# Nanobody replacements against a DUF1801 domain-containing protein

The target is a DUF1801 domain-containing protein: MKEETQSDEIYGHYAPPVRQRLLQLRRLILETARKNAAVGDLQETLKWGQPSFMTVKPKTGTTIRIDKDKSEVSDVVLFVHCQTSLVSEWRVLYPHLCFGGNRSVHFRADEPLPEAEISQMVSMALRYHLYKAPRTVS

Starting nanobody (both chains numbered sequentially): QVQLQESGGGLVQPGGSLRLSCIASGRIPSDSFMGWFRQVPGKERTFVSGIKLSDDSTYYVNSVKGRFTISRDRAKNTVYLQMNSLKPEDTAVYYCAAGGVDSDDDYWGQGTQVTVSS

This is the structural model for those sequences.
């Protein structure tokens, strides 16, 4: 369930430069879901203080989380579940982006967000269970 | 196996204070969080405050920041939520929880009612 004042509850505690970046990521995530009929609406909540986006009914993908990067000034991070193949696939597609382990992609504050790449990575995460699972096409 | 037991809820006047406690039994991974969620009837459970066990970093929803303080006693395996300047909108069932950001299986207590009423 999404609450009207929930955006301030979730994002209001971030410093303004980081908050602006996180809201930009939020917009890309929500727009990517809206443009994909199979995905539909997302449930936006906090997962232990991290903004989180879940596919619900149907559960078409894996949860996306975003947060500031604790290890870098004014940078932001997008996380996915570490057991997915997403980060390994993203490394092949976007070798110039900065990834962490099997769970994260990192964006620097001194560069514009690469919106086309982020939208594609988000689409892959939100549809992860649609294209990774063995499927009967009939 | 982790079990969580809350205490400290009750009825209080606006502007008052309560202190919630949550005792954990069992081993919780050091990269986990413990903390508090709340639920108003007819709505989903929402995050209130959390503490990361590895470094004691604290997290709050914006509406409680400055009024609520999360802390823990490592020796007693207990997490506290000091709730000051309570408002009627803080009325809810408060749940202690433990889990990780990548975990689908968080641990939950049974809940304790907090009622702020004039």
């Amino acid at each position: 369930m999404k609450e009207e004042t929930q955006s301030d509850e979730i994002y209001g505690h971030y410093a303004p430069p980081v908050r602006q970046r996180l809201l930009q990521l939020r917009r890309l995530i929500l727009e990517t879901a809206r443009k994909n009929a199979a995905v539909g609406d997302l449930q936006e909540t906090l997962k232990w203080g991290q903004p989180s986006f879940m596919t619900v009914k149907p559960k078409t993908g894996t949860t996306i989380r975003i947060d500031k990067d604790k290890s870098e000034v004014s940078d932001v991070v997008l996380f996915v579940h570490c057991q997915t193949s997403l980060v390994s696939e993203w490394r092949v597609l976007y070798p110039h982006l900065c990834f962490g382990g099997n769970r994260s992609v990192h964006f620097r504050a001194d560069e514009p967000l690469p919106e086309a790449e982020i939208s594609q990575m988000v689409s892959m995460a939100l549809r992860y269970h649609l294209y990774k699972a063995p499927r009967t096409v009939s | 196996q982790v079990q969580l037991q809350e205490s400290g809820g009750g009825l209080v006047q606006p502007g008052g204070s309560l202190r919630l406690s949550c005792i954990a039994s069992g081993r919780i991974p050091s990269d986990s969080f413990m903390g508090w969620f709340r639920q108003v009837p007819g709505k989903e459970r929402t995050f209130v405050s959390g503490i990361k066990l590895s470094d004691d970093s604290t997290y709050y929803v914006n509406s409680v920041k400055g009024r609520f303080t999360i802390s823990r006693d490592r020796a007693k395996n207990t997490v506290y939520l000091q709730m000051n300047s309570l408002k009627p909108e803080d009325t809810a069932v408060y749940y202690c929880a433990a889990g990780g950001v990548d975990s689908d299986d968080d641990y939950w207590g049974q809940g304790t009612q907090v009622t702020v009423s004039s």

All structures and binding effects here are inferred by computation, not observed experimentally.

## G50I+D106W

The model suggests that G50I+D106W leaves affinity far lower than before. In the starting binder, CDR2's G50 grazes target W48, and CDR3's D106 forms a salt bridge with target K47. Tryptophan cannot supply that charge, and isoleucine may crowd W48, but the variant has no reliable pose to check. The starting design remains the running best.

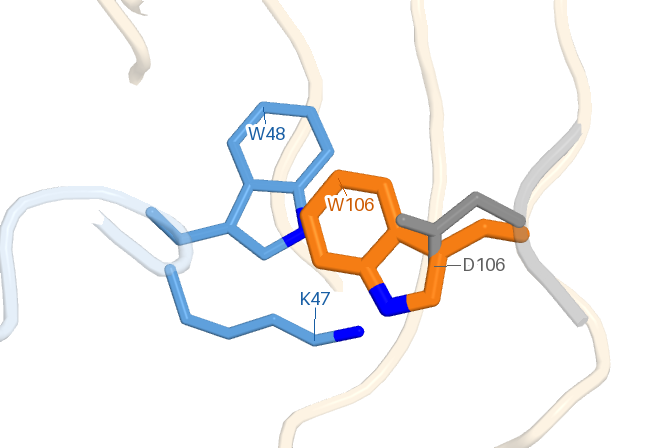
D106W laid onto the earlier pose near target K47 and W48, with the old side chain gray, the new one orange and target residues blue. These views use one predicted model apiece and draw its polar contacts as dashes; the discussion ignores those that don't recur across predictions.

## A98Y+D102E

For A98Y+D102E, predicted affinity improves over the running best. Binder D102 already pairs with target R65 and contacts H81. Glutamate, one methylene longer, keeps those partners, adds a salt bridge to target R103 and hydrogen-bonds to the backbone of C82.

That reach plausibly explains the gain, since binder position 98 only brushes target W48 either way. Neither replacement is isolated, though, and binder D106 also picks up contacts with W48. Both replacements carry forward.

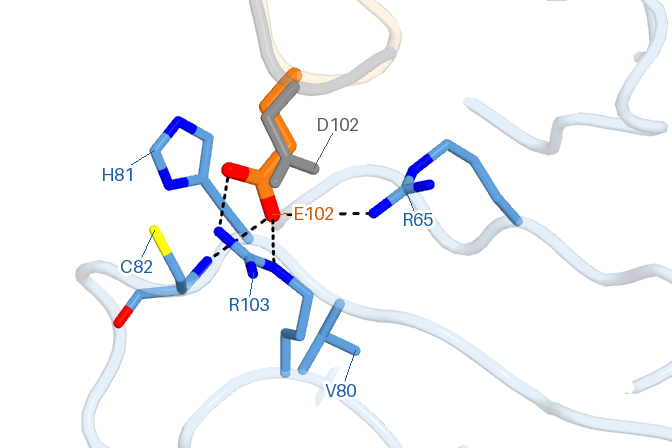
D102E among target R65, H81, C82 and R103.

## F33T+Y59F+Y98F

Put simply, F33T+Y59F+Y98F is predicted to make this binder stick far less tightly. In the running best, CDR1's F33 rests against target W48 and CDR2's Y59 against target G49. Threonine removes an aromatic face, while both tyrosines lose their hydroxyls. Without a dependable pose the cause stays open, and none is kept.

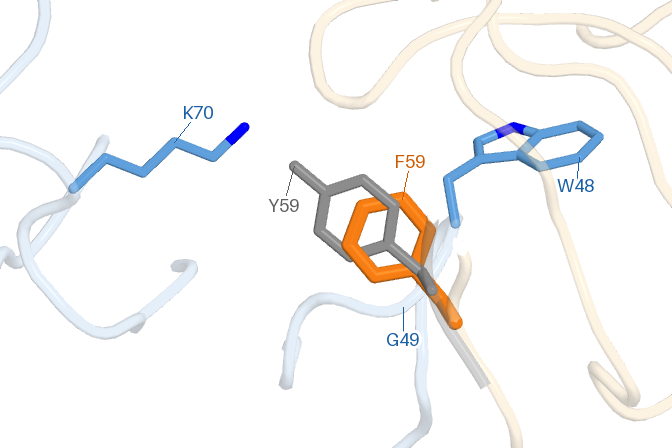
Y59F near target W48, G49 and K70.

## G35F+Y59L

With G35F+Y59L engineered in, the target is expected to find this binder a much looser partner. Binder G35 lies at the edge of target W48, where a phenyl ring may not fit, and leucine removes the flat ring against target G49. The variant cannot be placed confidently and is dropped.

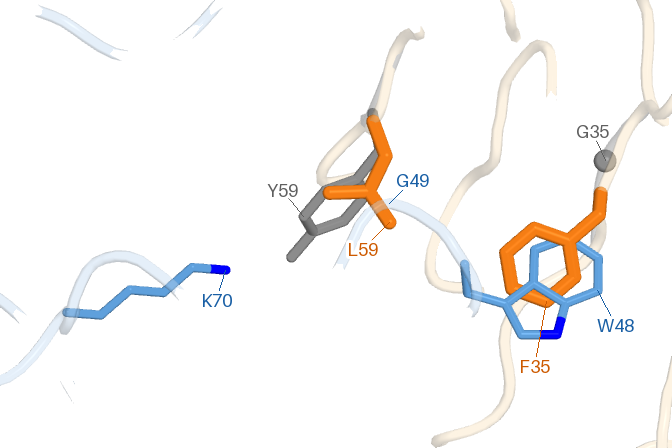
G35F+Y59L laid onto the earlier pose beside target W48, G49 and K70.

## Y98Q+G99F

What Y98Q+G99F does, basically, is sharply reduce predicted binding. Both old residues only skim target W48, so little direct contact is at stake. Glycine may give CDR3 room or a backbone shape that phenylalanine cannot, though no trustworthy pose emerges. The running best stands.

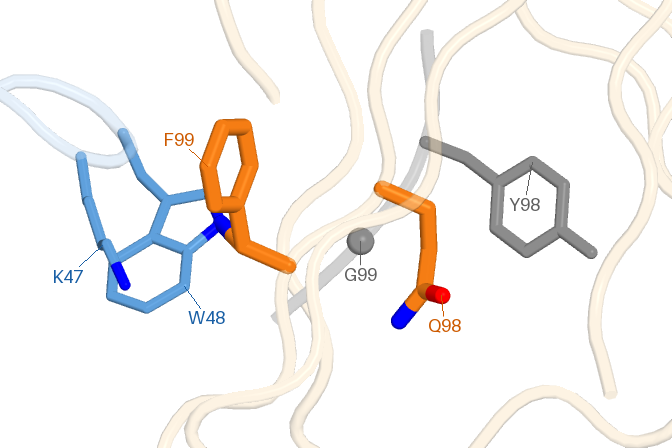
Y98Q+G99F near target K47 and W48.

## Y98T+G100A+S103D

At a glance, Y98T+G100A+S103D seems about binding-neutral in the model. Binder positions 98 and 100 stay marginal, and position 103 keeps its hydrogen bond to target K47. That bond uses the binder's backbone, which may explain why aspartate is tolerated. Binder V101 gains packing against target W48, while binder K65 and E102 lose a hydrogen bond to target H13 and packing on H81, respectively. Nothing carries forward.

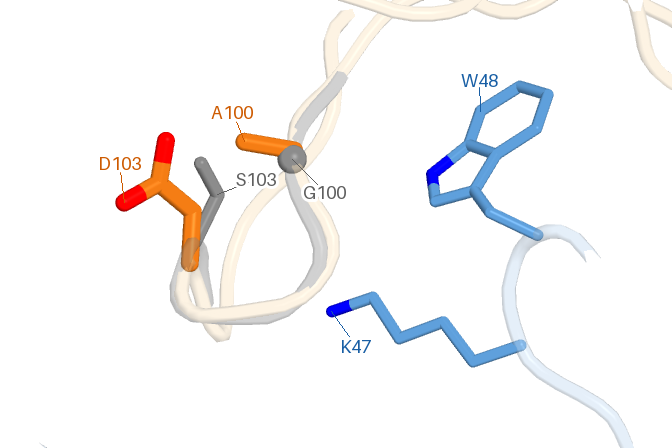
G100A+S103D near target K47 and W48.

## Y98A+V101I+D106Y

The model suggests that Y98A+V101I+D106Y leaves affinity higher than before. Binder V101 lies against target K47 and R65, and the larger isoleucine also reaches W48 and Q50. At binder position 106, tyrosine trades the salt bridge with target K47 for a hydrogen bond, while still bonding to and packing against W48. Position 98 stays peripheral, and binder Y59 gains a hydrogen bond to target D67.

Fuller coverage around W48 is a reasonable explanation, although the contributions cannot be separated. This variant becomes the running best.

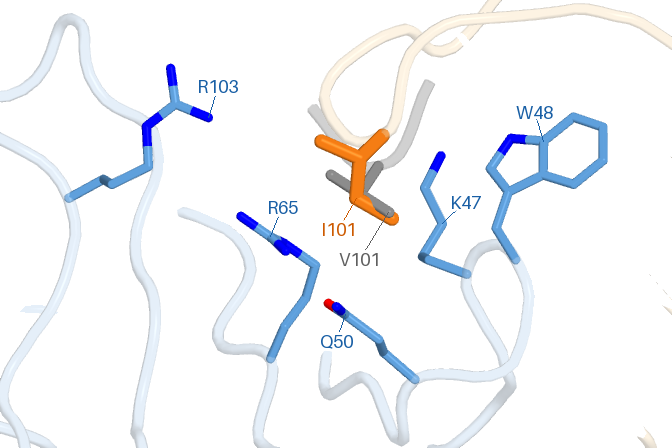
V101I among target K47, W48, Q50 and R65.

## G35L+Y59R

For G35L+Y59R, computed affinity declines steeply from the running best. Leucine adds bulk beside target W48, and arginine replaces a ring that contacts target G49 and bonds to D67. A positive charge might seem suited to that aspartate, but the pair yields no convincing pose and is discarded.

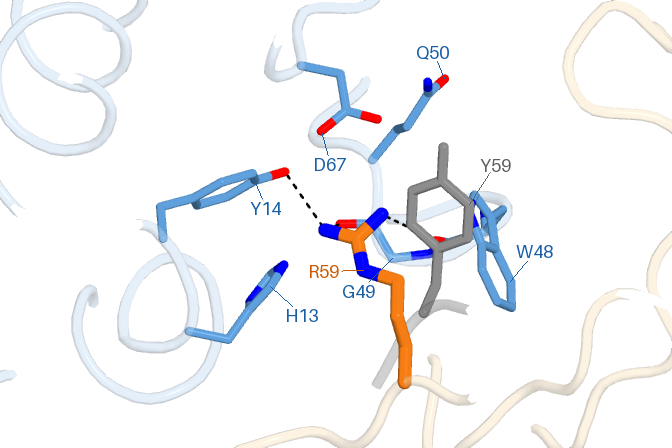
Y59R near target H13, G49, Q50 and D67.

## K52S+A98Y

Put simply, K52S+A98Y is predicted to make this binder stick more tightly. Binder position 52 has no persistent target contact before or after, and position 98 still only grazes target W48. Binder Y106 even loses its hydrogen bond to W48, so the contacts do not explain the gain. Both replacements carry forward.

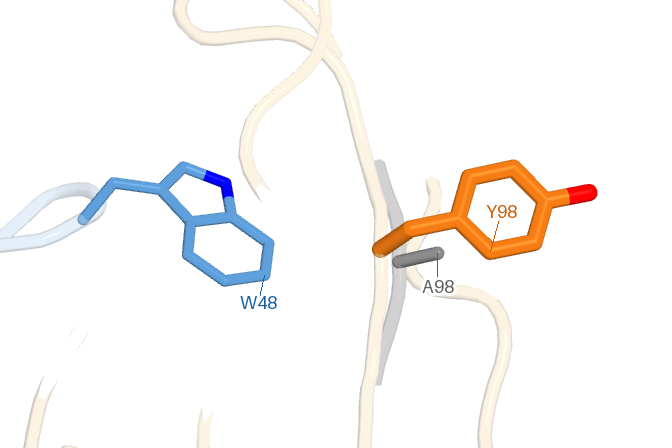
A98Y beside target W48.

## S103F+Y106K

With S103F+Y106K built in, the target is expected to find this binder a looser partner. Binder F103 leans on target H81 and gives up serine's backbone bond to K47. Binder K106 still touches target W48 but also loses its bond to K47, and like charges may repel there. Releasing K47 could outweigh the new contacts elsewhere with target L46 and W48. Neither replacement stays.

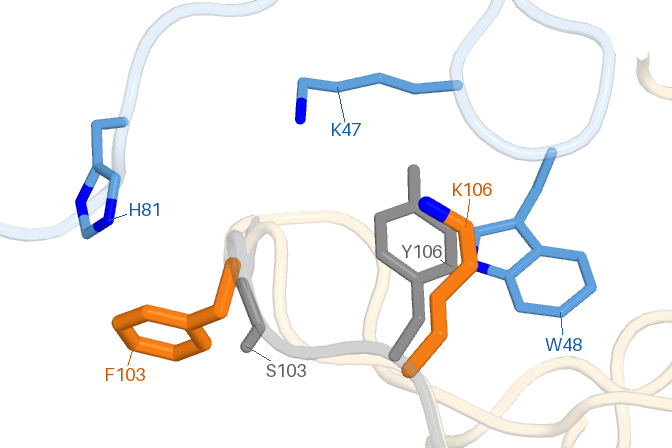
S103F+Y106K near target K47, W48 and H81.

## F33Y+I101Q+E102T

What F33Y+I101Q+E102T does is greatly reduce modelled binding. Binder Y33 keeps its contact with target W48 and adds a hydrogen bond to Q50. However, binder Q101 surrenders isoleucine's broad packing, and the short, neutral T102 loses the salt bridges to target R65 and R103 along with the C82 contacts. These CDR3 losses probably dominate, and the variant is dropped.

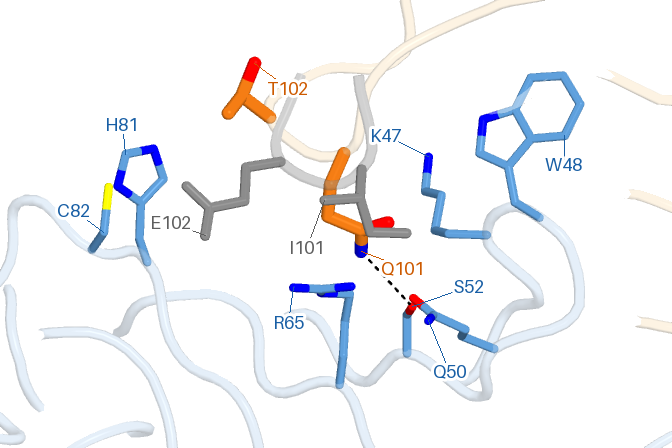
I101Q+E102T among target W48, Q50, R65, H81 and C82.

## G100A+Y106W

On a quick pass, G100A+Y106W seems to hurt predicted binding badly. Binder G100 only skims target K47 and W48, whereas Y106 bonds to the former and rests on the latter. G100A appeared earlier in a neutral variant, so suspicion falls on the bulkier tryptophan, though there is no reliable pose to confirm it. The running best holds.

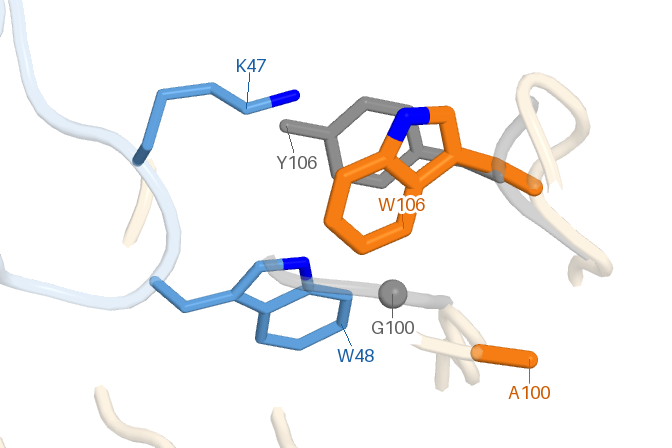
G100A+Y106W laid onto the earlier pose by target K47 and W48.

## E102D+Y106D

The model suggests that E102D+Y106D leaves affinity far lower than before. Both restore starting residues. Binder D102 still pairs with target R65 and R103 but no longer reaches C82, while binder D106 regains its salt bridge to target K47. Binder Y59 and Y60 lose hydrogen bonds to target D67 and H13, respectively. Charge pairing alone is apparently not enough, and neither reversion is kept.

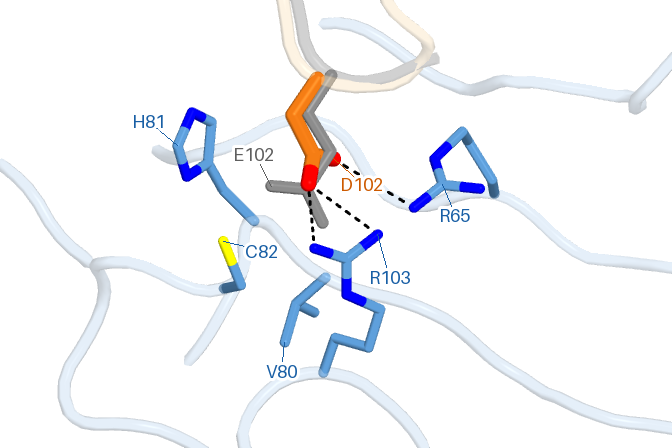
E102D among target R65, H81, C82 and R103.

## D55N+Y106F

For D55N+Y106F, predicted affinity falls far below the running best. Neutralizing binder D55 in CDR2 removes its salt bridge with target K70. Binder F106 still covers target W48 but lacks the hydroxyl to bond with K47. Either loss could matter, even though binder Y59 and D104 pick up those target lysines. The pair is set aside.

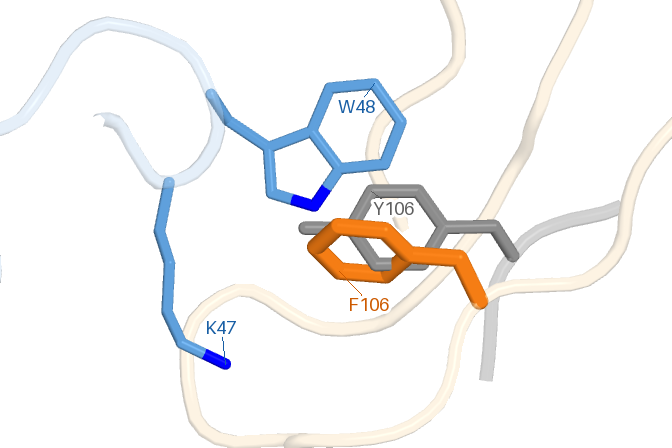
Y106F beside target K47 and W48.

## G35F+Y59W

Put simply, G35F+Y59W is expected to make this binder stick much less tightly. Binder Y59 lies across target G49, Q50 and D67, hydrogen-bonding to D67, and tryptophan changes both its shape and its donor position. Phenylalanine at binder position 35 may again crowd target W48. No dependable pose results, and the running best stands.

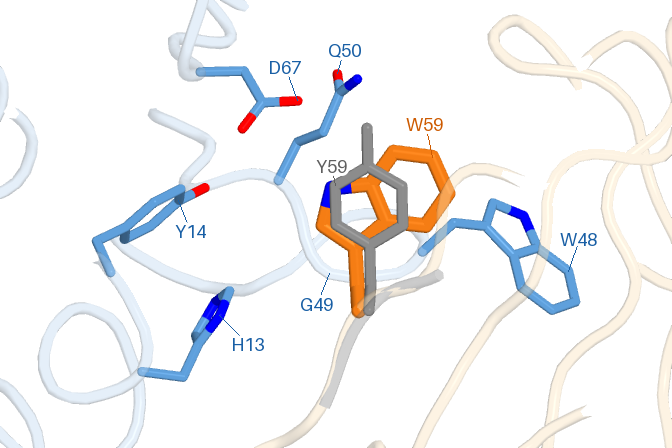
Y59W laid onto the earlier pose near target G49, Q50 and D67.

## Y59N+A97F

With Y59N+A97F engineered in, the target is predicted to find this binder a far looser partner. Asparagine probably cannot span tyrosine's footprint on target G49, Q50 and D67. Binder A97 lightly touches target W48, so phenylalanine may overfill that space. The variant's placement is uncertain, and it is not kept.

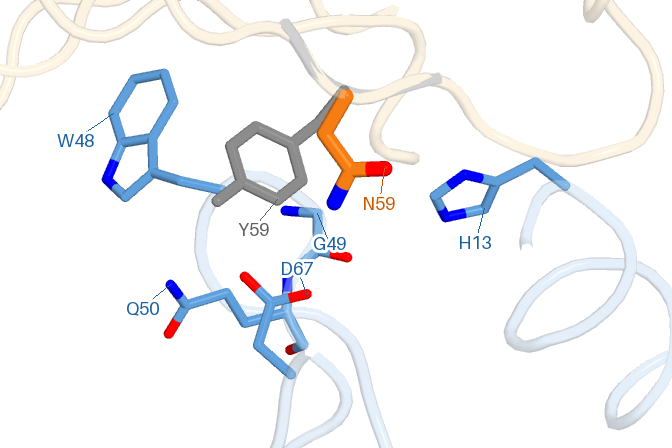
Y59N laid onto the earlier pose near target G49, Q50 and D67.

## K52S+A98Y+V101I+D102E+D106Y

The overall best carries these replacements, with a confidently modelled interface and far better predicted binding than the start.

Final sequence: QVQLQESGGGLVQPGGSLRLSCIASGRIPSDSFMGWFRQVPGKERTFVSGISLSDDSTYYVNSVKGRFTISRDRAKNTVYLQMNSLKPEDTAVYYCAYGGIESDDYYWGQGTQVTVSS

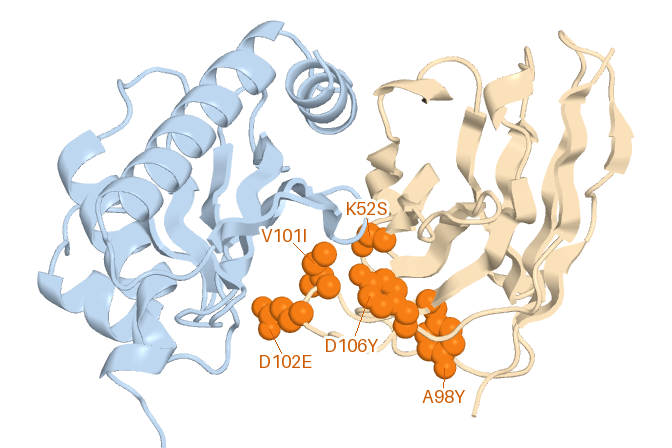
The whole final complex, with the target pale blue, the binder pale orange and side chains that differ from the start as orange spheres.

## What this target wants

The predictions favor surrounding target W48 with binder aromatics F33, F37, F47 and Y106, plus a hydrophobic isoleucine at 101. They favor glutamate at binder position 102, long enough to reach target C82 while pairing with R65 and R103, and hydrogen bonds to target K47 from binder Y106 and the backbone of S103.

The favored design also keeps binder D55 against target K70, binder Y59 against target D67, and framework residues 60 to 63 and 65 along target D8, E9, G12 and H13.

The predictions argue against bulk at binder positions 35, 50, 97 and 99 beside target W48, against replacing binder Y59 or Y106, and against shortening E102. Each of those warnings rests on combined replacements, so individual blame remains an inference.